User: The target is the periplasmic mercury ion-binding protein: MSHEKTVLRWASVLSLLTAPTWASIQTVMLSVSSMNCPVCPITVKKALNKVPGVSKTNMNFEKRQAIVTFDDAKTSVDALTRATRDAGYPSVLAGSRNE

The starting nanobody is: EVQLVESGGGLVQAGDSLRLSCTASGRTLDDYPVAWFRQAPGKEREFVSVIIADNGYTDYADSVRGRFSISADSAKNTVYLQMNSLKPEDTAVYYCAVPENVPGMNVYRPEEYDHWGQGTQVTVSS

A model of the two together, with the target as the first chain:
């Protein structure tokens, strides 16, 4: 007849071996060439700000750019470009050699 | 509710300067077009200047270009109109305005704006 089972009750603490999650705040530039009007950036900014994990969005109408700061544990560039596309303003990640 | 309060008007001599202020409550102005219009007695409201602070857009009516300058202070939720080299023909009630709905709006048309201040009188004597 086994006798000892008391020690195993505390093993439930070990089930909390979750990997540490590091929030990584990223800032990217999106090229939004379809912004043709002075009020267009307002719609784009609102669409980006609805994406969970976005903390800051800066618009530049003259350069047709959005600069987006986000938590990459919560969202991604793909989610950002999908948000602008769904708002009617397709965008691409800028700052690569090929743009 | 969005409320706008203009200030800074007064009686001045031709060639003088004034700075108008438009302070908002109930909404942050950075994300909206903010325009100045003016109305002289017996005339319709006419466009003076517009700013969209968040994207760096500014524009002016030709009659004031080079004399007037529009700017914003986001910390005070305030838009300024610096009026230099004032002329008697600048005499009017000056209004600031913001829209409720932005997509597709023509920023130069007064009927596109939904929220207006009470106006501030500017009088320029010769």
């Amino acid at each position: 007849m086994s006798h000892e089972k008391t020690v195993l009750r505390w093993a439930s603490v070990l089930s909390l071996l979750t990997a540490p999650t590091w929030a990584s705040i990223q800032t990217v530039m999106l090229s939004v060439s379809s912004m043709n009007c002075p009020v267009c950036p307002i719609t784009v900014k609102k669409a980006l700000n609805k994406v969970p994990g976005v903390s800051k969005t800066n618009m530049n109408f003259e350069k047709r750019q959005a600069i987006v700061t986000f938590d990459d544990a919560k969202t991604s560039v793909d989610a950002l470009t999908r948000a602008t596309r769904d708002a009617g303003y397709p965008s691409v990640l800028a700052g690569s050699r090929n743009e | 509710e969005v409320q706008l309060v203009e200030s800074g008007g007064g009686l001045v001599q031709a060639g003088d300067s004034l700075r108008l202020s438009c302070t908002a409550s109930g909404r942050t102005l950075d994300d909206y077009p903010v325009a100045w219009f003016r109305q002289a007695p017996g005339k319709e409201r006419e466009f003076v200047s517009v700013i969209i602070a968040d994207n760096g857009y500014t524009d002016y009516a030709d009659s004031v270009r080079g004399r007037f300058s529009i700017s914003a202070d986001s910390a005070k939720n305030t838009v300024y109109l610096q009026m230099n080299s004032l002329k008697p023909e600048d005499t009017a009630v000056y209004y600031c305005a913001v829209p409720e709905n932005v997509p597709g709006m023509n920023v130069y048309r007064p009927e596109e704006y939904d929220h207006w201040g009470q106006g501030t009188q500017v009088t320029v004597s010769s």

How does it sit on the target?

Model: Every structure and binding effect here is a computed prediction, not a measurement. Numbering runs sequentially along each chain, without an antibody scheme.

The binder's CDR2 loop makes most of the contacts. Its Ile52 rests on target Pro38, Val39 and Ile42, and its Tyr57 on target Pro38 and Phe61. Binder Asn55 hydrogen-bonds to the target's Pro38 backbone and lies against Pro41, Met59 and Phe61. Binder Asp31 and Asp54 form salt bridges with target Lys45. Binder Pro33 and Val102 both meet target Ile42, with Val102 also reaching Val39.

User: Does D30S+N55F+N101D leave the target bound more firmly than the starting design does?

Model: Yes, more firmly by prediction, and this mutant becomes the parent sequence. Binder Phe55 gives up the hydrogen bond but adds target Ile42 to Pro41, Met59 and Phe61, a nonpolar patch that plausibly suits a ring. Binder positions 30 and 101 make no lasting contact before or after, and Asp31 loses its salt bridge. No single mutation can take the credit.

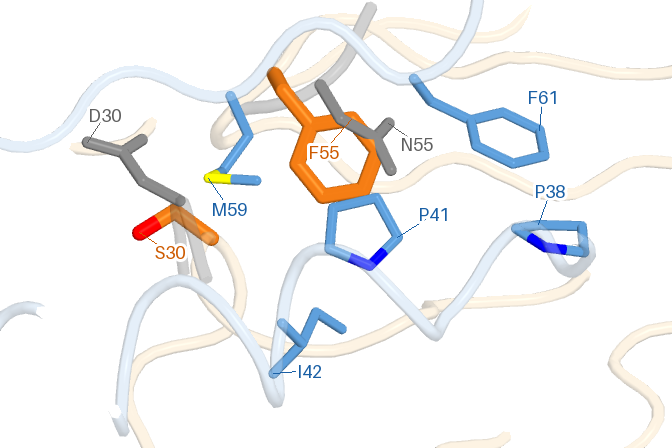
N55F and D30S are shown with target Pro38, Pro41, Ile42, Met59 and Phe61, old side chains in gray, new ones in orange and target residues in blue. These views use one predicted model apiece and draw its polar contacts as dashes; the discussion ignores those that don't recur across predictions.

User: Assume D31L is introduced. Is binding predicted to drop?

Model: Yes, it is predicted to drop. Aspartate and leucine at this CDR1 position both only graze target Ile42, so the contacts don't explain the loss.

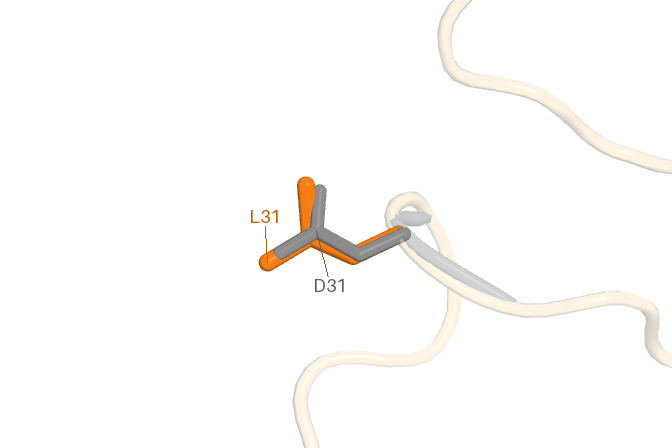
D31L is shown with no target residue near enough to draw.

User: Does I52W weaken or strengthen the binder's grip?

Model: It greatly weakens the predicted grip. Binder Ile52 fits against target Pro38, Val39 and Ile42, whereas the mutant cannot be placed reliably. Tryptophan is probably too bulky for that spot.

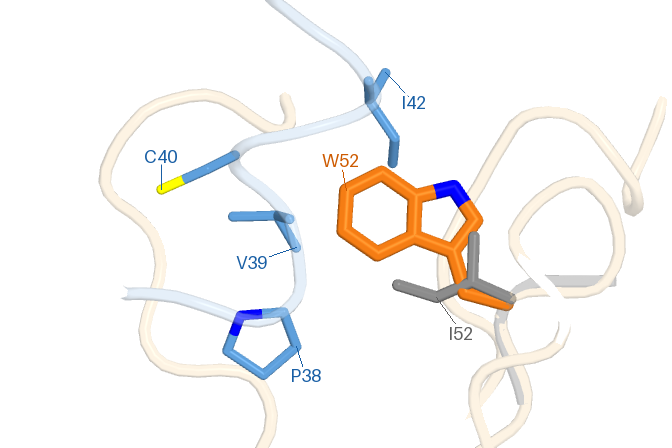
I52W is laid onto the parent's pose beside target Pro38, Val39, Cys40 and Ile42.

User: Does F55I improve affinity?

Model: No, predicted affinity drops. Binder Ile55 keeps target Pro41 and Met59 but loses Ile42 and Phe61, suggesting that a smaller, branched side chain cannot span the patch.

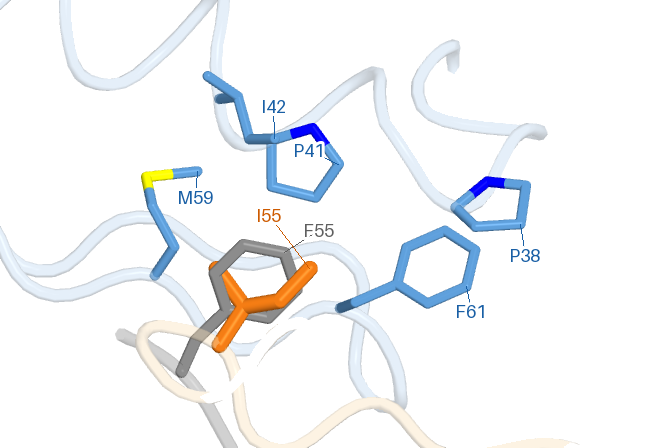
F55I is shown with target Pro38, Pro41, Ile42, Met59 and Phe61.

User: Does F55L sacrifice binding strength?

Model: Yes, a great deal of predicted strength is sacrificed. Leucine likewise reaches only target Pro41 and Met59, so hydrophobicity alone seems insufficient. The contacts don't show why it costs more than isoleucine.

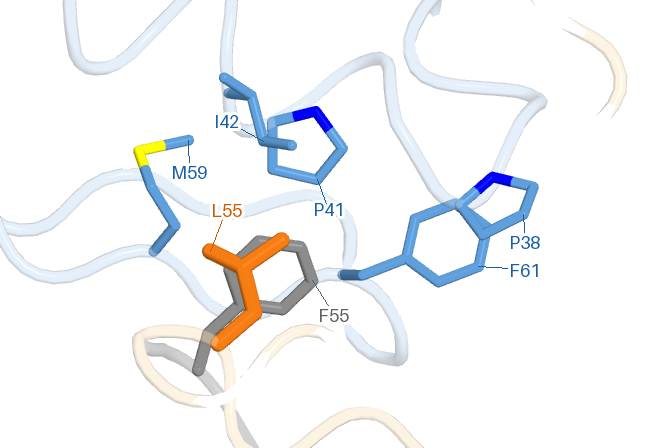
F55L appears with target Pro38, Pro41, Ile42, Met59 and Phe61.

User: In what direction, if any, does Y57L move binding?

Model: Sharply downward, in the prediction. Binder Tyr57 lies against target Pro38 and Phe61, and with leucine no dependable arrangement emerges. Aromatic rings pack well against proline and other rings, which may be what leucine lacks.

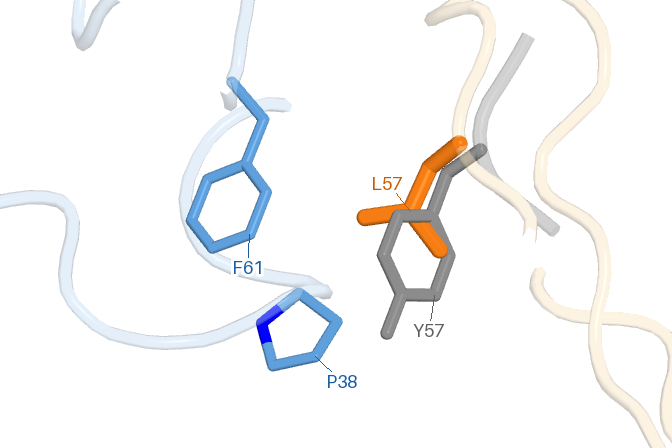
Y57L is shown beside target Pro38 and Phe61.

User: Does D54N hold the target more firmly than the parent sequence does?

Model: No, far less firmly, as modelled. Binder Asp54 leans on target Lys45 and pairs with its charge, while the mutant has no trustworthy pose. Asparagine is similar in size but neutral, so it probably forfeits the salt bridge with nothing to compensate.

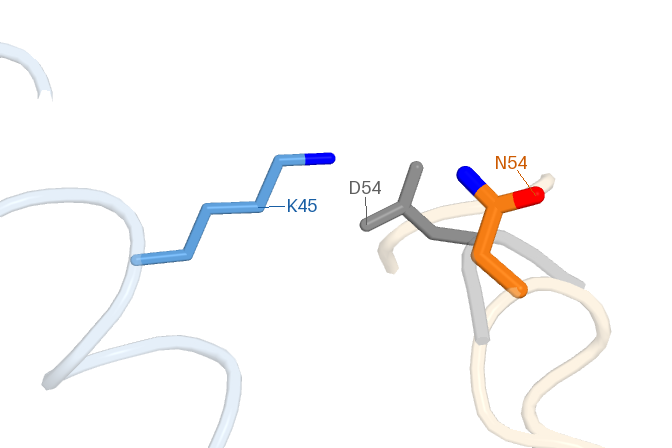
D54N is shown beside target Lys45.

User: Suppose D31V+F55Y+G104A is introduced. Is binding predicted to drop?

Model: Yes, it is predicted to drop steeply. In the parent sequence, Phe55 covers its nonpolar patch, while Asp31 and CDR3's Gly104 just brush target Ile42 and Val39, respectively. The mutant's placement is uncertain, and this result alone cannot assign blame.

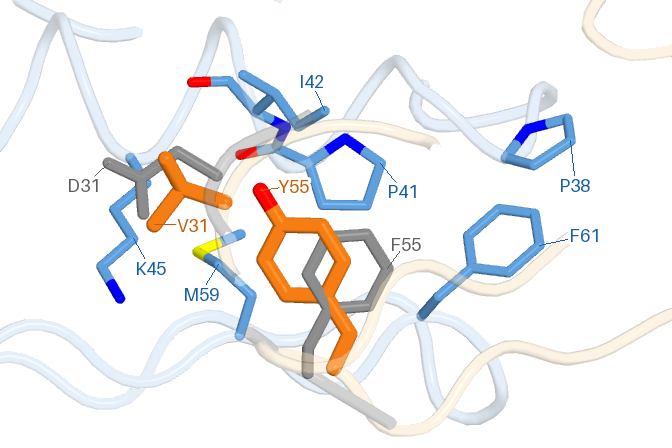
F55Y and D31V appear with target Pro38, Pro41, Ile42, Lys45, Met59 and Phe61.

User: Does F55Y alone weaken or strengthen the grip?

Model: It strengthens the predicted grip and joins the parent sequence. Binder Tyr55 keeps phenylalanine's contacts with target Pro41, Ile42, Met59 and Phe61 and adds a hydrogen bond to the Pro38 backbone. It seems to combine the ring's coverage with the polar contact asparagine offered. The previous loss therefore points to D31V, G104A or the combination.

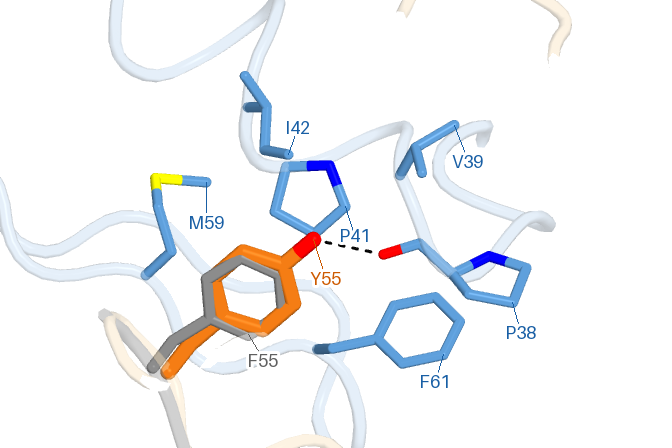
F55Y is shown with target Pro38, Val39, Pro41, Ile42, Met59 and Phe61.

User: Does I52S improve affinity?

Model: No, computed affinity falls heavily, and the mutant finds no convincing pose. Small, polar serine presumably cannot replace isoleucine against target Pro38, Val39 and Ile42. Taken with tryptophan, this suggests the position needs a nonpolar side chain of closely matched size.

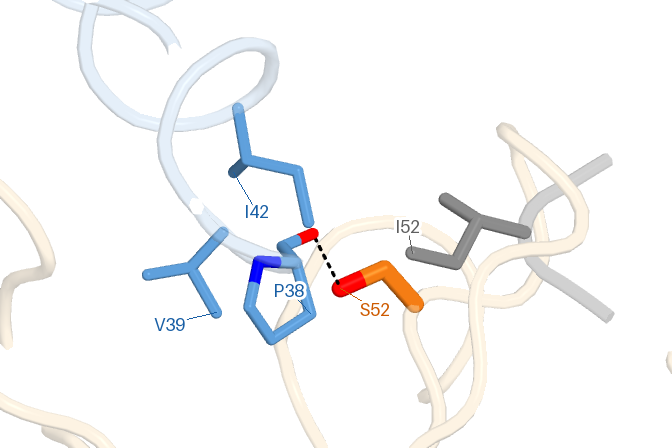
I52S is shown beside target Pro38, Val39 and Ile42.

User: Does Y32F+Y57I+G104Y sacrifice binding strength?

Model: Yes, the predicted loss is large, and the new contacts cannot be read reliably. In the parent sequence, Tyr32 has no stable contact, Gly104 skims target Val39, and Tyr57 meets target Pro38 and Phe61. Losing that ring is a plausible cause, given Y57L, but the other mutations may contribute.

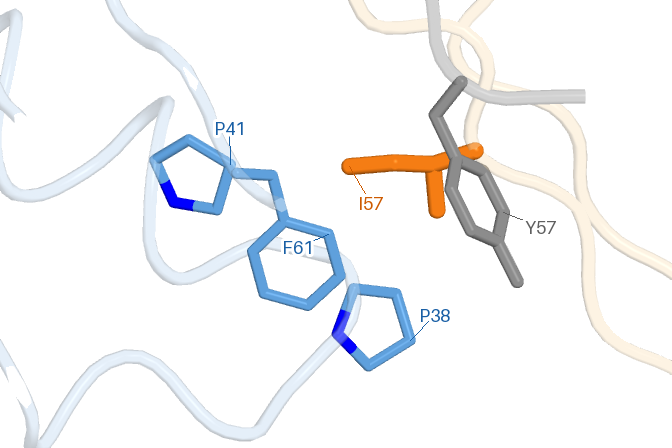
Y57I is shown with target Pro38, Pro41 and Phe61.

User: Which way, if any, does D101N+V107I+R109K move binding?

Model: Predicted binding stays about level, so the parent sequence stands. Within CDR3, positions 101 and 109 make no steady contact either way. Binder Ile107 settles against target Pro38, where valine only brushes Pro38 and Val39.

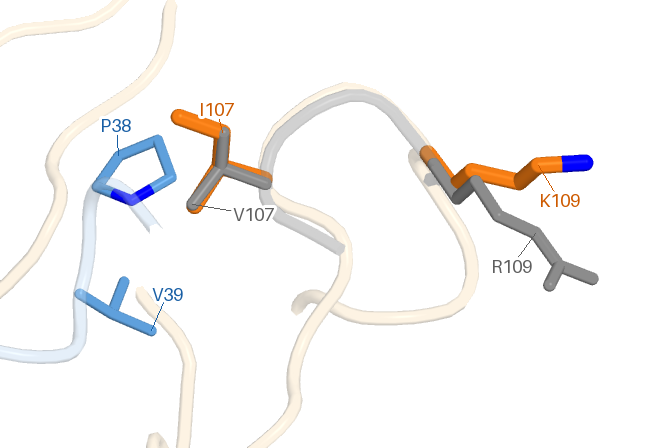
V107I and R109K are shown with target Pro38 and Val39.

User: Does V107I by itself leave the target bound more firmly?

Model: No, about as firmly by prediction, and it is not kept. The same closer contact with target Pro38 appears, so an added contact need not bring a gain.

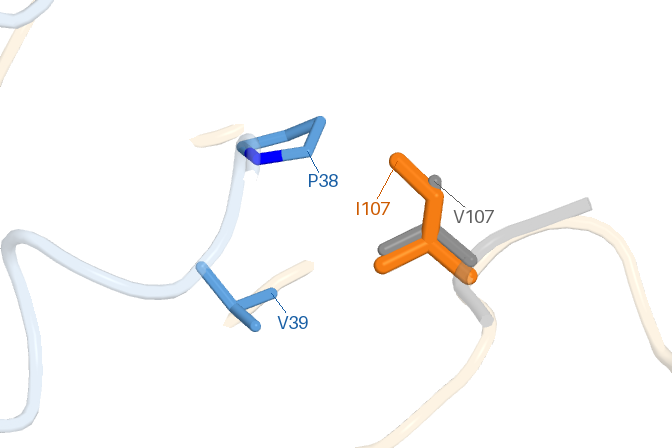
V107I appears beside target Pro38 and Val39.

User: Assume D31A+I52L+D54Y is introduced. Is binding expected to drop?

Model: Yes, it is expected to drop a long way, with no reliable pose. The mutations disturb binder Asp31's light touch on target Ile42, binder Ile52's nonpolar fit and binder Asp54's salt bridge all at once, so this mutant cannot separate their effects.

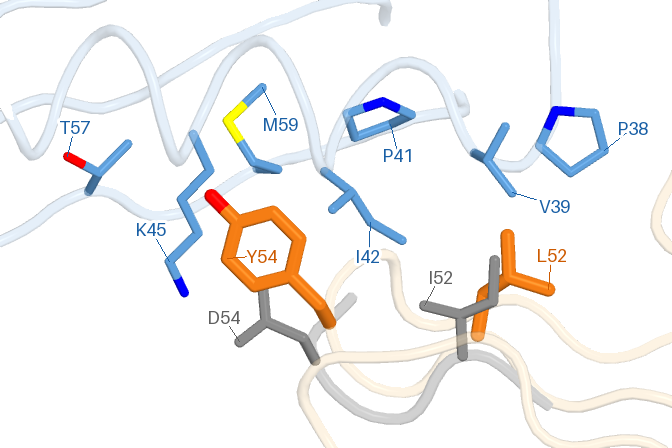
I52L and D54Y are laid onto the parent's pose near target Pro38, Val39, Ile42 and Lys45.

User: Does D54Y alone weaken or strengthen the grip?

Model: It strengthens the modelled grip and enters the parent sequence. The salt bridge goes, but binder Tyr54 lies along the target helix at Ile42, Lys45 and Lys46, with a backbone hydrogen bond to Lys45. Binder Tyr55 and Val107 also gain packing against target Pro38, while binder Val102 loses target Ile42.

Lysine has a long nonpolar stem, so a ring may repay the lost charge pair in a way asparagine cannot. The preceding loss now points to D31A, I52L or the combination.

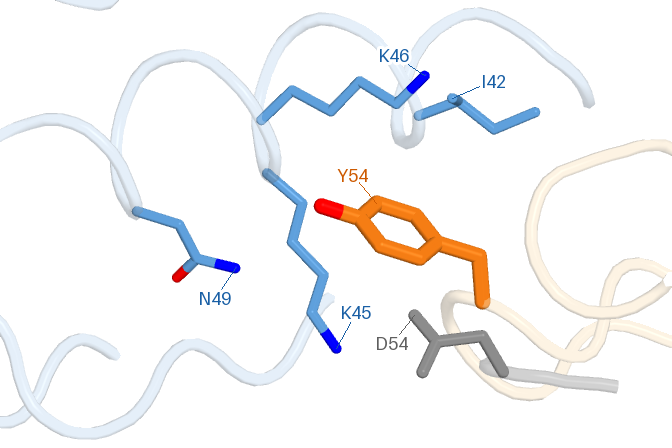
D54Y is shown with target Ile42, Lys45, Lys46 and Asn49.

User: Does Y55R+Y57Q+Y108D improve affinity?

Model: No, predicted affinity drops sharply, and the binder has no clear placement. Its Tyr55 and Tyr57 cover the surface around target Pro38 and Phe61, and its Tyr108 grazes Pro38. Charged or polar replacements probably suit that nonpolar surface poorly, though their separate effects are unknown.

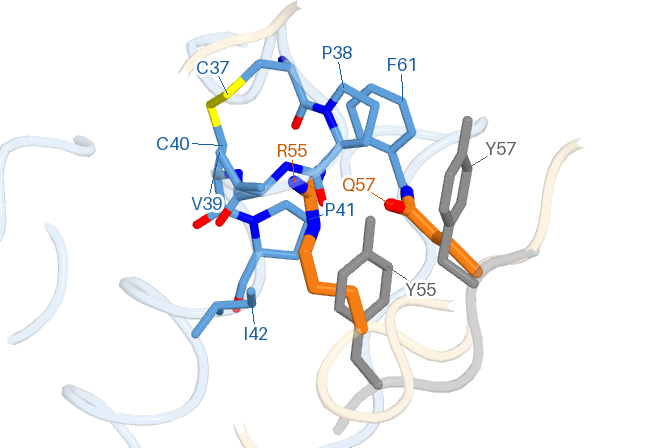
Y55R and Y57Q are laid onto the parent's pose near target Pro38, Pro41, Ile42 and Phe61.

User: Does D31V+Y54L+V107P sacrifice binding strength?

Model: Yes, much of the predicted strength is lost, and the pose becomes uncertain. In the parent sequence, Asp31 has no lasting contact, Tyr54 lines the target helix and Val107 meets target Pro38. Removing the ring or constraining CDR3 with proline could matter, but no mutation is isolated.

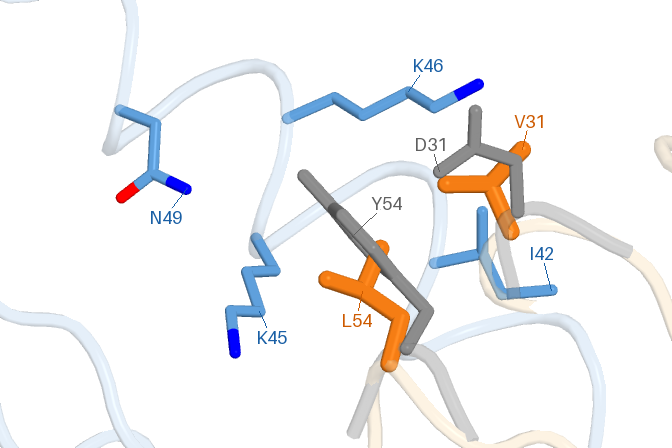
Y54L and D31V are laid onto the parent's pose with target Ile42, Lys45, Lys46 and Asn49.

User: Which design is best overall?

Model: The one carrying D30S+D54Y+N55Y+N101D, which is predicted to bind far better than the start and has a confidently modelled interface.

Its sequence is: EVQLVESGGGLVQAGDSLRLSCTASGRTLSDYPVAWFRQAPGKEREFVSVIIAYYGYTDYADSVRGRFSISADSAKNTVYLQMNSLKPEDTAVYYCAVPEDVPGMNVYRPEEYDHWGQGTQVTVSS

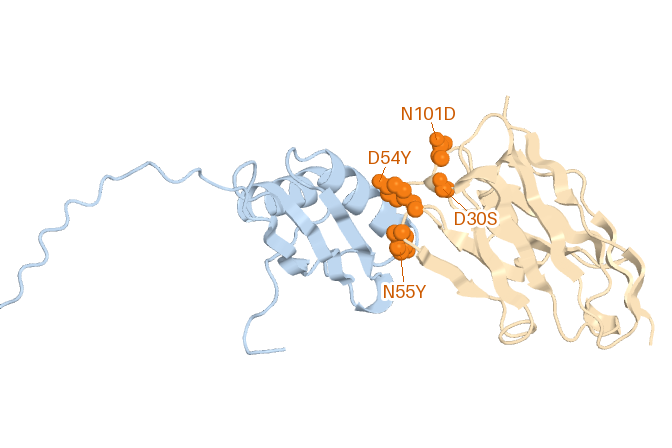
The final complex shows the target in pale blue and the binder in pale orange, with side chains that differ from the start as orange spheres.

User: What does this target want from a binder?

Model: The predictions favor an aromatic CDR2 around a snug, nonpolar Ile52, which sits on target Pro38, Val39 and Ile42. Binder position 54 does best with tyrosine along target Ile42, Lys45 and Lys46. Binder position 55 favors a ring spanning target Pro41, Ile42, Met59 and Phe61, preferably tyrosine, which also hydrogen-bonds to the Pro38 backbone. Binder Tyr57 supplies a ring against target Pro38 and Phe61. CDR3 adds nonpolar support, with Val102 and Met105 on target Val39 and valine or isoleucine at 107 on target Pro38.

The predictions argue against very bulky or small polar residues at binder position 52, aliphatic replacements for the rings at 55 and 57, and removing the charge at 54 without adding packing. They also favor checking mutations singly, since both tyrosine gains are hidden inside combinations that fare badly.